# Fitting a minibinder to a helical face of a DUF4142 protein

The binder covers a helical surface of a DUF4142 domain-containing protein from Winogradskyella, where lysines, arginines and acidic residues surround a patch of isoleucine and tryptophan. The 67-residue binder meets it with helices 1 and 3.

Target sequence: MKKIYLLLLMPLLLFTCDNEKKELMAEFNAFTEKSDSILKVHNSFENTLSDMSSTYDRLYESYKNKNINDSTILRDFEEQAKILERHDAIVRSHSKIIESHKNAEPDYESLDTYGLNEKIEKMKQWHQQMKEDHEVLKEEHESMEKHLAVLEKHIENLDSEN

Starting binder: QSNDEIRAKLLRIIAQVEDADDDDDALERAIEAAEDIVDDAGDDADDDVNRLFDLLYALVQYYEFNQ

Predicted complex (target, then binder):
Amino acid sequence: MKKIYLLLLMPLLLFTCDNEKKELMAEFNAFTEKSDSILKVHNSFENTLSDMSSTYDRLYESYKNKNINDSTILRDFEEQAKILERHDAIVRSHSKIIESHKNAEPDYESLDTYGLNEKIEKMKQWHQQMKEDHEVLKEEHESMEKHLAVLEKHIENLDSEN
Amino acid sequence: QSNDEIRAKLLRIIAQVEDADDDDDALERAIEAAEDIVDDAGDDADDDVNRLFDLLYALVQYYEFNQ
Repeated sequence: MKKIYLLLLMPLLLFTCDNEKKELMAEFNAFTEKSDSILKVHNSFENTLSDMSSTYDRLYESYKNKNINDSTILRDFEEQAKILERHDAIVRSHSKIIESHKNAEPDYESLDTYGLNEKIEKMKQWHQQMKEDHEVLKEEHESMEKHLAVLEKHIENLDSEN
Repeated sequence: QSNDEIRAKLLRIIAQVEDADDDDDALERAIEAAEDIVDDAGDDADDDVNRLFDLLYALVQYYEFNQ
């Protein structure tokens, strides 16, 4: 009687363990789909950074070609350059994290439930970090767009005065 | 030490981490160096410095976790 109950319980325990990993793999796949959505948003920020950097470079070259020393304009260019450098570091670091995560995806299937849970929790953490960074990037891009427009007008006014 | 100097140091450390992503000793040294820089700045560290530190910390944790 005890041996028969143990034999009946063994298949049930194995079925329960298989279902737990199957549920965790489903959760992992849902977060992988989230990662794809975050990648699309990230690519949008790469494009915005490229556009803002190009605008900055064009305006700075235009200002330099006028050969006029204006400390207010120079200070504003210096402030925007610092923001662009920080944005470049953020966007580049996000690209590295995304690339590393994609390269590691096949290895997740070989993990036990503990290892799989750890990977899921780390994925949640970097998703949250990237979303927070994206909010800051969006706000600062909007601000920088306004500053570059003001710089363009100031540079045009230098032409009018001369 | 100004926030501009701290920012420049953190940016260099981030670049070093990105070049040495599978070297656990380099990652540990990078975090320790960054912690010392931010601790020395204390309340004088601006939001940009603190964001760069958080970025570096996340990057290092991600590399260590996926090795």

Every structure and outcome here is a computational prediction, not a laboratory measurement. Each candidate mutates the incumbent, the best binder so far, and is compared with it.

## Helices 1 and 3 along the target face

Would one anticipate weaker binding with L11W, Y63W and N66L together?

Prediction: Yes, far weaker. In the incumbent, Leu11 rests on target Glu85, Tyr63 grazes target Lys96 and Ser100, and Asn66 hydrogen-bonds to target Lys119. The candidate has no reliable pose. Added bulk or the lost bond could be responsible.

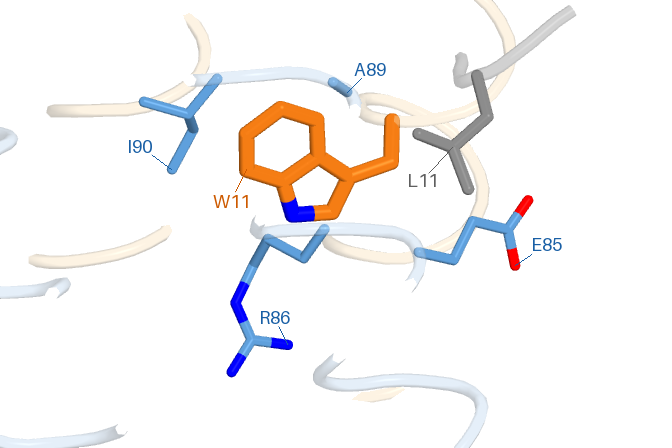
L11W near target Glu85, Arg86, Ala89 and Ile90, with the old side chain gray, the new one orange and target residues blue. These views use one predicted model apiece and draw its polar contacts as dashes; the discussion ignores those that don't recur across predictions.

How does R51P affect binding?

Prediction: Binding suffers. Arg51 lies against target Val136, close to the like-charged target Arg86. Proline removes that repulsion but probably disrupts helix 3, and the binder's placement becomes uncertain.

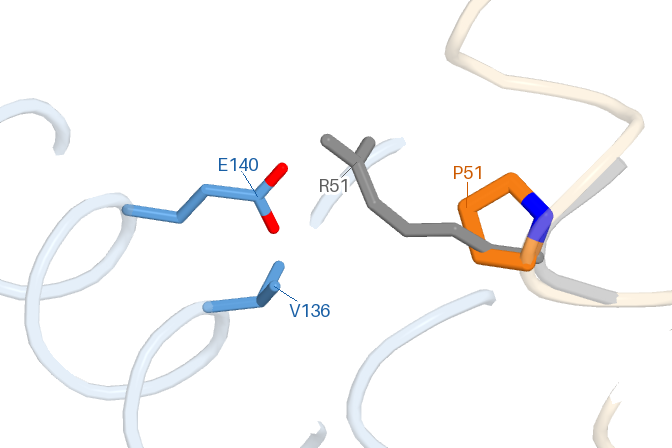
R51P beside target Val136 and Glu140.

Would you expect L52A to destabilise the complex?

Prediction: Yes, severely. Leu52 leans on target Arg86, whose long hydrocarbon stem offers a nonpolar surface. Alanine is probably too short to cover it, and no convincing complex emerges.

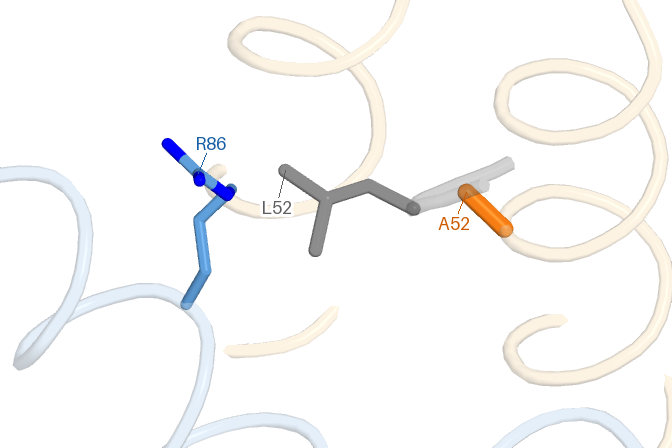
L52A beside target Arg86.

Does combining I14D, Q61S and F65Y retain, exceed or fall short of the incumbent's binding?

Prediction: It falls far short. Ile14 and Gln61 only brush target Ser93 and Lys122, respectively, while Phe65 nestles against target Glu118, Lys119 and Lys122. All three replacements are polar, but without a dependable pose none can be singled out.

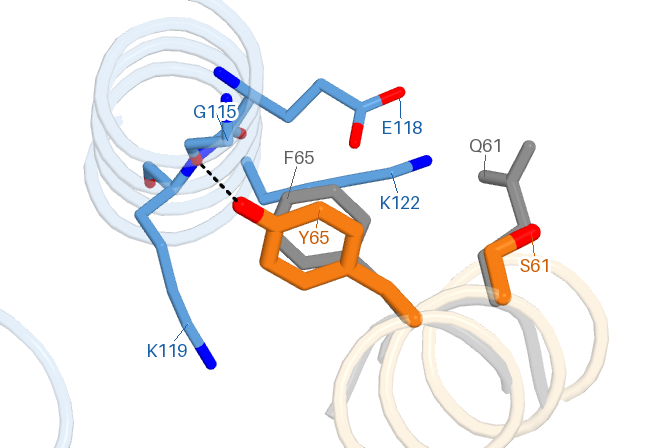
F65Y and Q61S near target Glu118, Lys119 and Lys122.

Would one anticipate weaker binding with R51K and L52R?

Prediction: No, comparable binding, but in a different pose. Leaving target Val136 and Arg86 behind, Lys51 forms a salt bridge with target Glu99, and Arg52 another with target Asp107. This says little about the original site, and the incumbent stays.

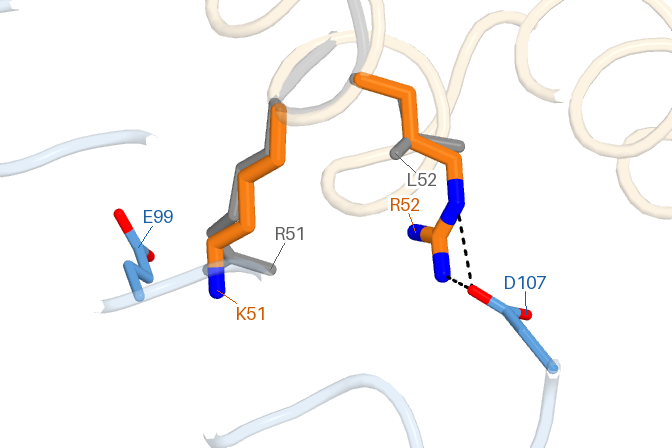
R51K and L52R with target Glu99 and Asp107, the old binder overlaid on the new pose.

What do L11F and L55I together do to binding?

Prediction: They weaken it. Leu11 contacts target Glu85, and Leu55 meets target Ile90 and Ser93. Both replacements remain nonpolar, so shape may be the difficulty, though the unresolved pose cannot show which is at fault.

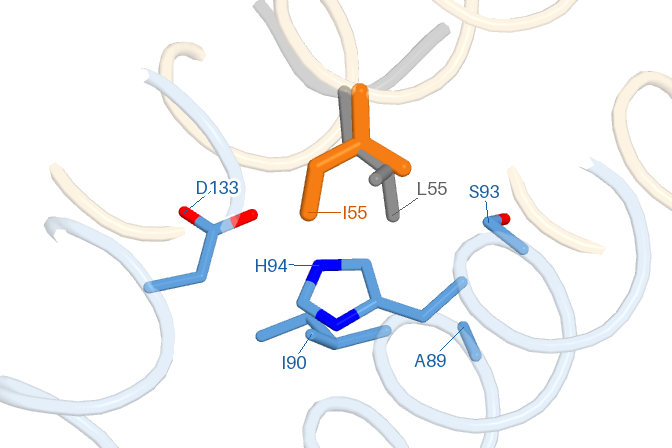
L55I near target Ala89, Ile90 and Ser93.

Would you expect I14L to destabilise the complex?

Prediction: No, stability likely stays about the same. Ile14 skims target Ser93, whereas leucine settles on target Ala89. Binder Ala58 gains contact with target Trp126, but binder Glu18 loses target Lys96. These shifts may cancel, and the mutation is not kept.

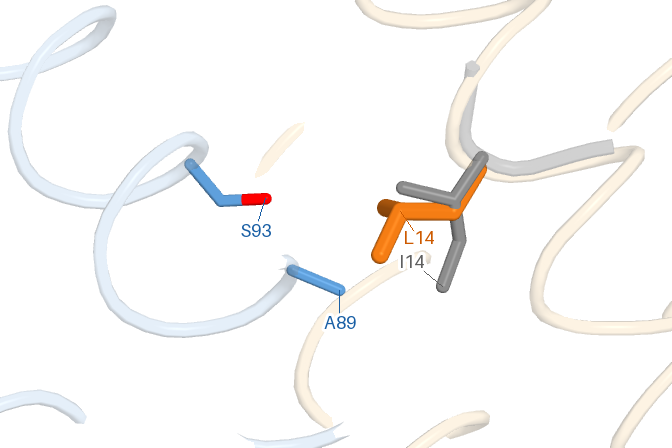
I14L beside target Ala89 and Ser93.

## Helix 2

Does I31S retain, exceed or fall short of the incumbent's binding?

Prediction: It roughly retains it. Neither isoleucine nor serine makes lasting contact with the target from here, which plausibly explains the indifference. The incumbent keeps Ile31.

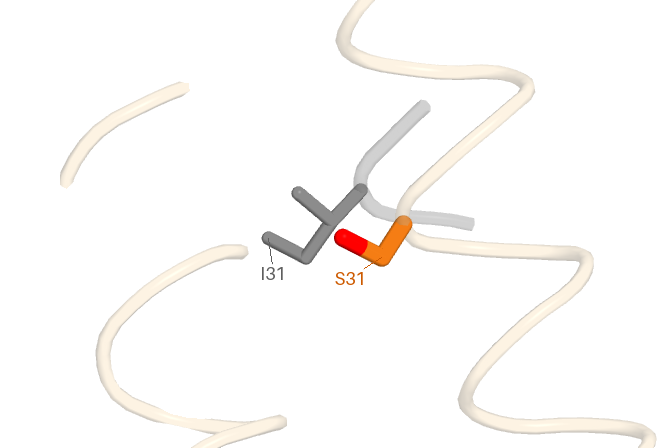
I31S, with no target residue close enough to draw.

## Helix 3, from target Arg86 to Trp126

Would one anticipate weaker binding with D48G?

Prediction: Yes, weaker. Asp48 lies against target Arg86 and forms a salt bridge with it, though it also approaches the like-charged target Glu140. Glycine leaves the pose uncertain, perhaps because this incumbent depends on the bridge.

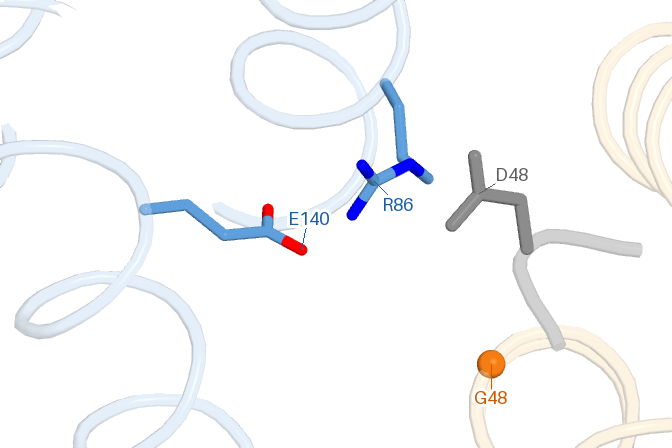
D48G near target Arg86 and Glu140.

How would you characterise the effect of L55R on binding?

Prediction: Unfavourable. Leu55 covers target Ile90 and Ser93. A long, charged arginine probably suits this largely nonpolar spot poorly, and the binder finds no settled position.

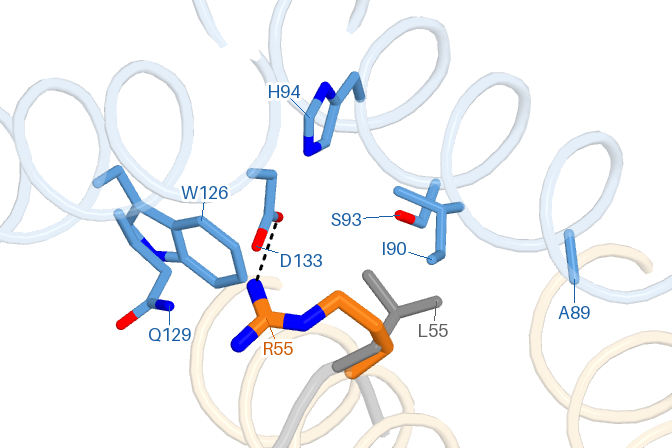
L55R among target Ile90, Ser93, His94 and Asp133.

Would you expect L52Q to destabilise the complex?

Prediction: Yes, greatly. Glutamine has the reach that alanine lacks, yet it too yields no trustworthy pose. The contact with target Arg86 seems to need leucine's nonpolar bulk.

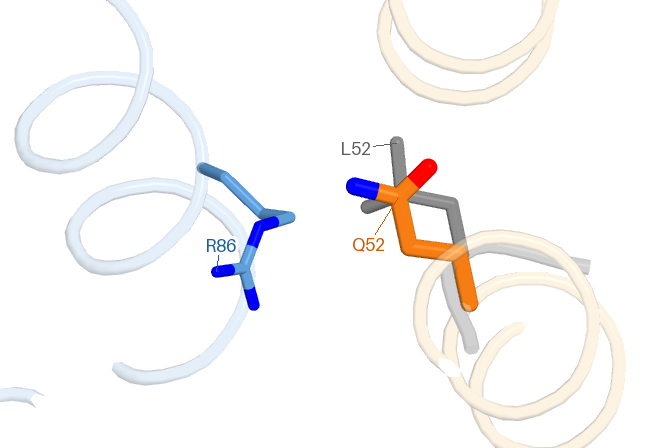
L52Q next to target Arg86.

Does A58M retain, exceed or fall short of the incumbent's binding?

Prediction: It exceeds it. Ala58 touches target Gln129; methionine keeps that contact and reaches target Trp126, while binder Gln61 gains a hydrogen bond to target Lys122. The flexible, nonpolar side chain probably fills space that alanine leaves empty. This candidate becomes the incumbent.

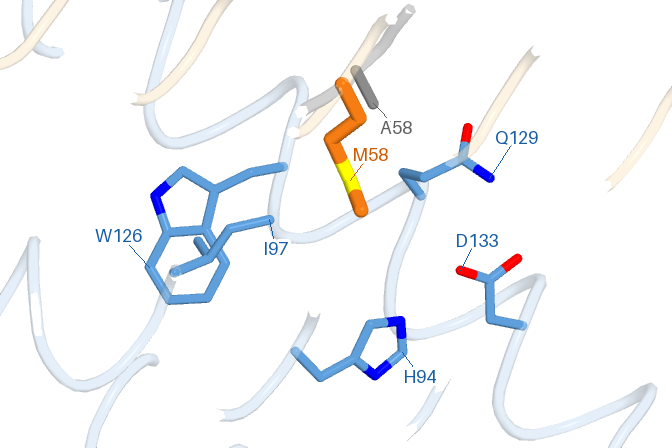
A58M near target Ile97, Trp126 and Gln129.

## Helix 1 and the neighbouring face of helix 3

Would one anticipate weaker binding with L11Y and D48G?

Prediction: Yes, weaker, and the pose changes. Position 11 leaves target Glu85, and the tyrosine contacts and hydrogen-bonds to target Ser93 and Asp133, also meeting target Ile90 and bonding to target Gln129. Gly48, without the bridge to target Arg86, merely grazes target Gln129. The new bonds apparently cannot replace the original fit.

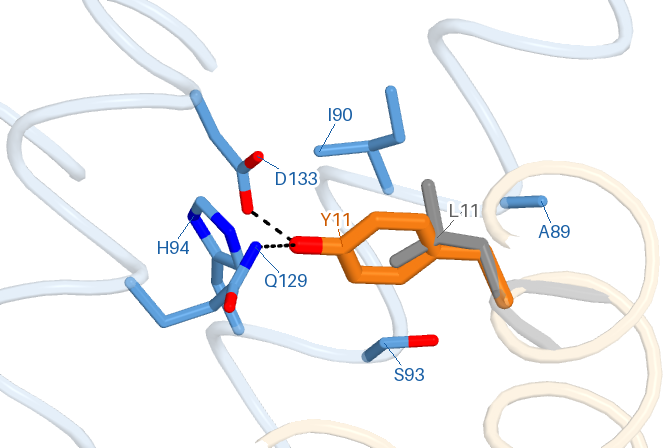
L11Y near target Ile90, Ser93, Gln129 and Asp133, the old binder overlaid on the new pose.

What is the effect of E18I on binding?

Prediction: Binding improves. Glu18 contacts target Arg92 and Lys96, with a salt bridge to the former and a hydrogen bond to target Ser93. Isoleucine simply lies against Arg92. Binder Leu59 and Tyr63 gain contacts with target Ser93 and Lys96, respectively, while binder Gln61 and Asn66 lose hydrogen bonds. Nonpolar packing appears to outweigh the polar losses, and E18I is carried forward.

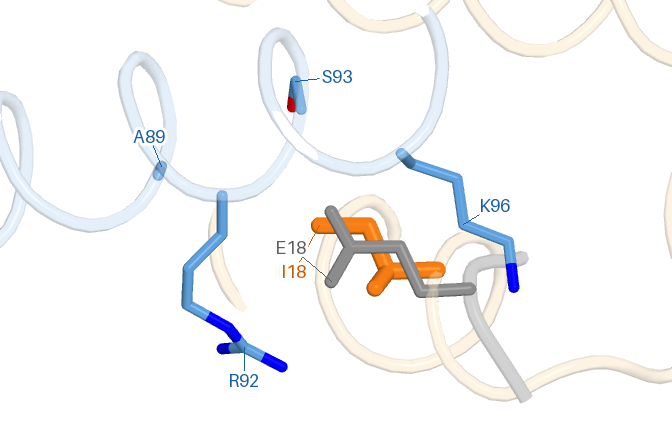
E18I beside target Arg92, Ser93 and Lys96.

Would you expect Q61K to destabilise the complex?

Prediction: Yes, it likely does. Glutamine and lysine both only brush target Lys122, so the contacts do not explain the loss. Repulsion between the two lysines is one possibility.

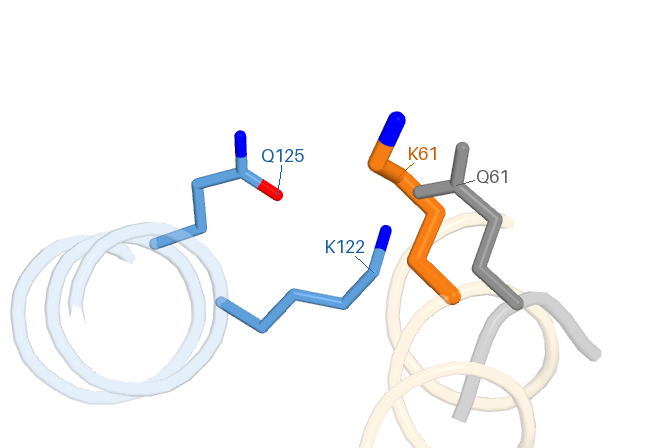
Q61K near target Lys122 and Gln125.

Does combining L11Y, D54S and L59M retain, exceed or fall short of the incumbent's binding?

Prediction: It falls well short, by a large margin. Tyr11 trades target Glu85 for Arg86, Ala89 and Ile90. Ser54 hydrogen-bonds to target Gln129, which aspartate only skims, and Met59 keeps leucine's contacts with target Ser93 and Ile97. Despite gains elsewhere, binder Asp4 loses its salt bridge to target Lys82. The tyrosine may displace helix 1, but its effect is not isolated.

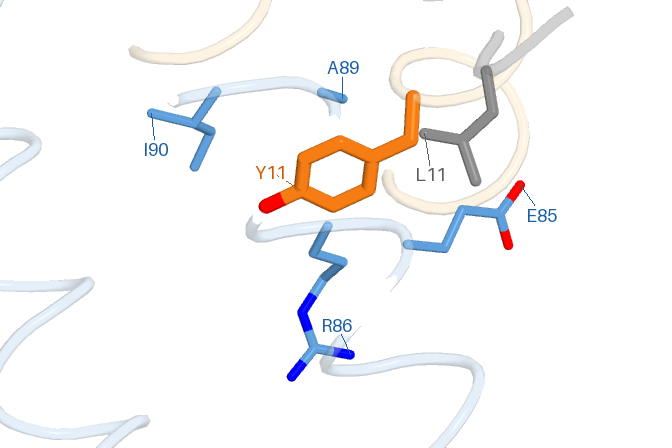
L11Y among target Glu85, Arg86, Ala89 and Ile90.

Would one anticipate weaker binding with D48G, L55V and Y63F?

Prediction: No, much stronger binding. Gly48 gives up the bridge to target Arg86 but also removes a negative charge near target Glu140. Val55 keeps target Ile90 while releasing Ala89 and Ser93, and Phe63 rests on target Lys96 as tyrosine does. Smaller side chains may let helix 3 seat better, though the contacts do not establish this. D48G alone is unfavourable in the starting binder, so context seems to matter. All three are kept.

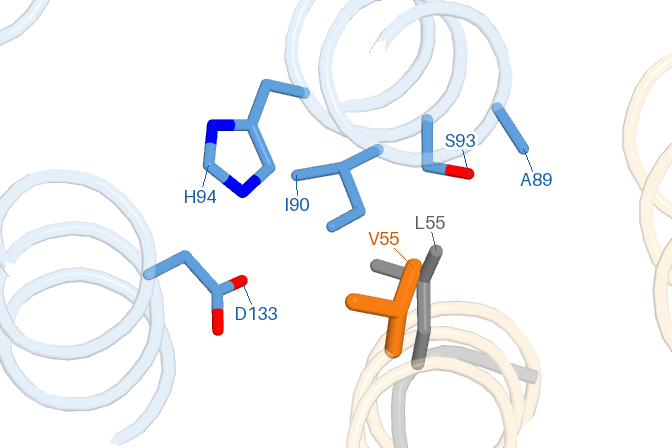
L55V near target Ala89, Ile90 and Ser93.

## The loop after helix 1 and the side of helix 3

How do D21P and Y57D together affect binding?

Prediction: Favourably. Asp21 has no persistent target contact, whereas proline meets target Lys96 and may stiffen the loop. Position 57 stays clear of the target as either residue, and binder Met58 gains target Met130. The credit cannot be divided, and both are adopted.

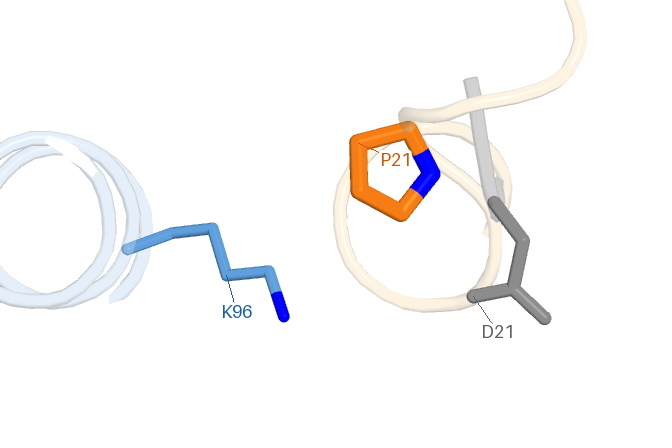
D21P beside target Lys96.

## What this surface wants

The best design carries E18I, D21P, D48G, L55V, Y57D, A58M and Y63F, and its confidently modelled interface is predicted to bind far better than the start.

Final binder: QSNDEIRAKLLRIIAQVIDAPDDDDALERAIEAAEDIVDDAGDDADDGVNRLFDVLDMLVQYFEFNQ

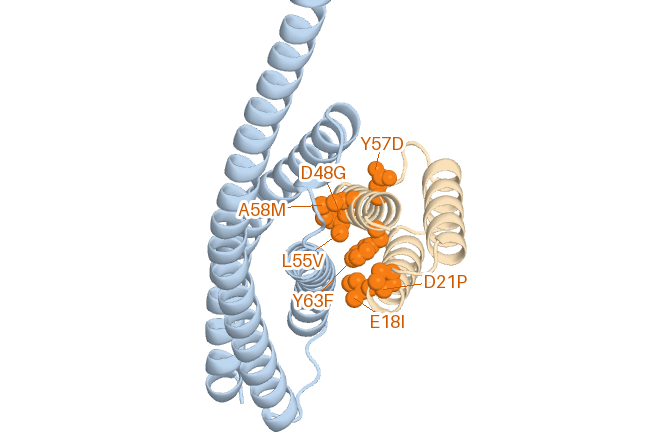
The final complex, with the target pale blue, the binder pale orange and side chains that differ from the start as orange spheres.

The predictions favor a nonpolar centre on helix 3: methionine at 58 against target Ile97, Trp126, Gln129 and Met130, a compact residue such as Val55 on target Ile90, and Leu59 on target Ile97. Binder Tyr62, never varied, also covers this patch and hydrogen-bonds to the backbone of target His101.

They also favor nonpolar cover for the stems of the target's basic residues: Leu52 on Arg86, Ile18 on Arg92, Pro21 and Phe63 on Lys96, and Phe65 on Lys119 and Lys122. Polar links remain at the edges, from binder Asp4, Arg51 and Asn66 to target Lys82, Glu140 and Lys119, respectively.

The predictions argue against proline at 51, alanine or glutamine at 52, arginine at 55 and lysine at 61. Aromatic residues at 11 are also suspect, though never tested alone, and glycine at 48 is supported only alongside the other mutations of the improved design.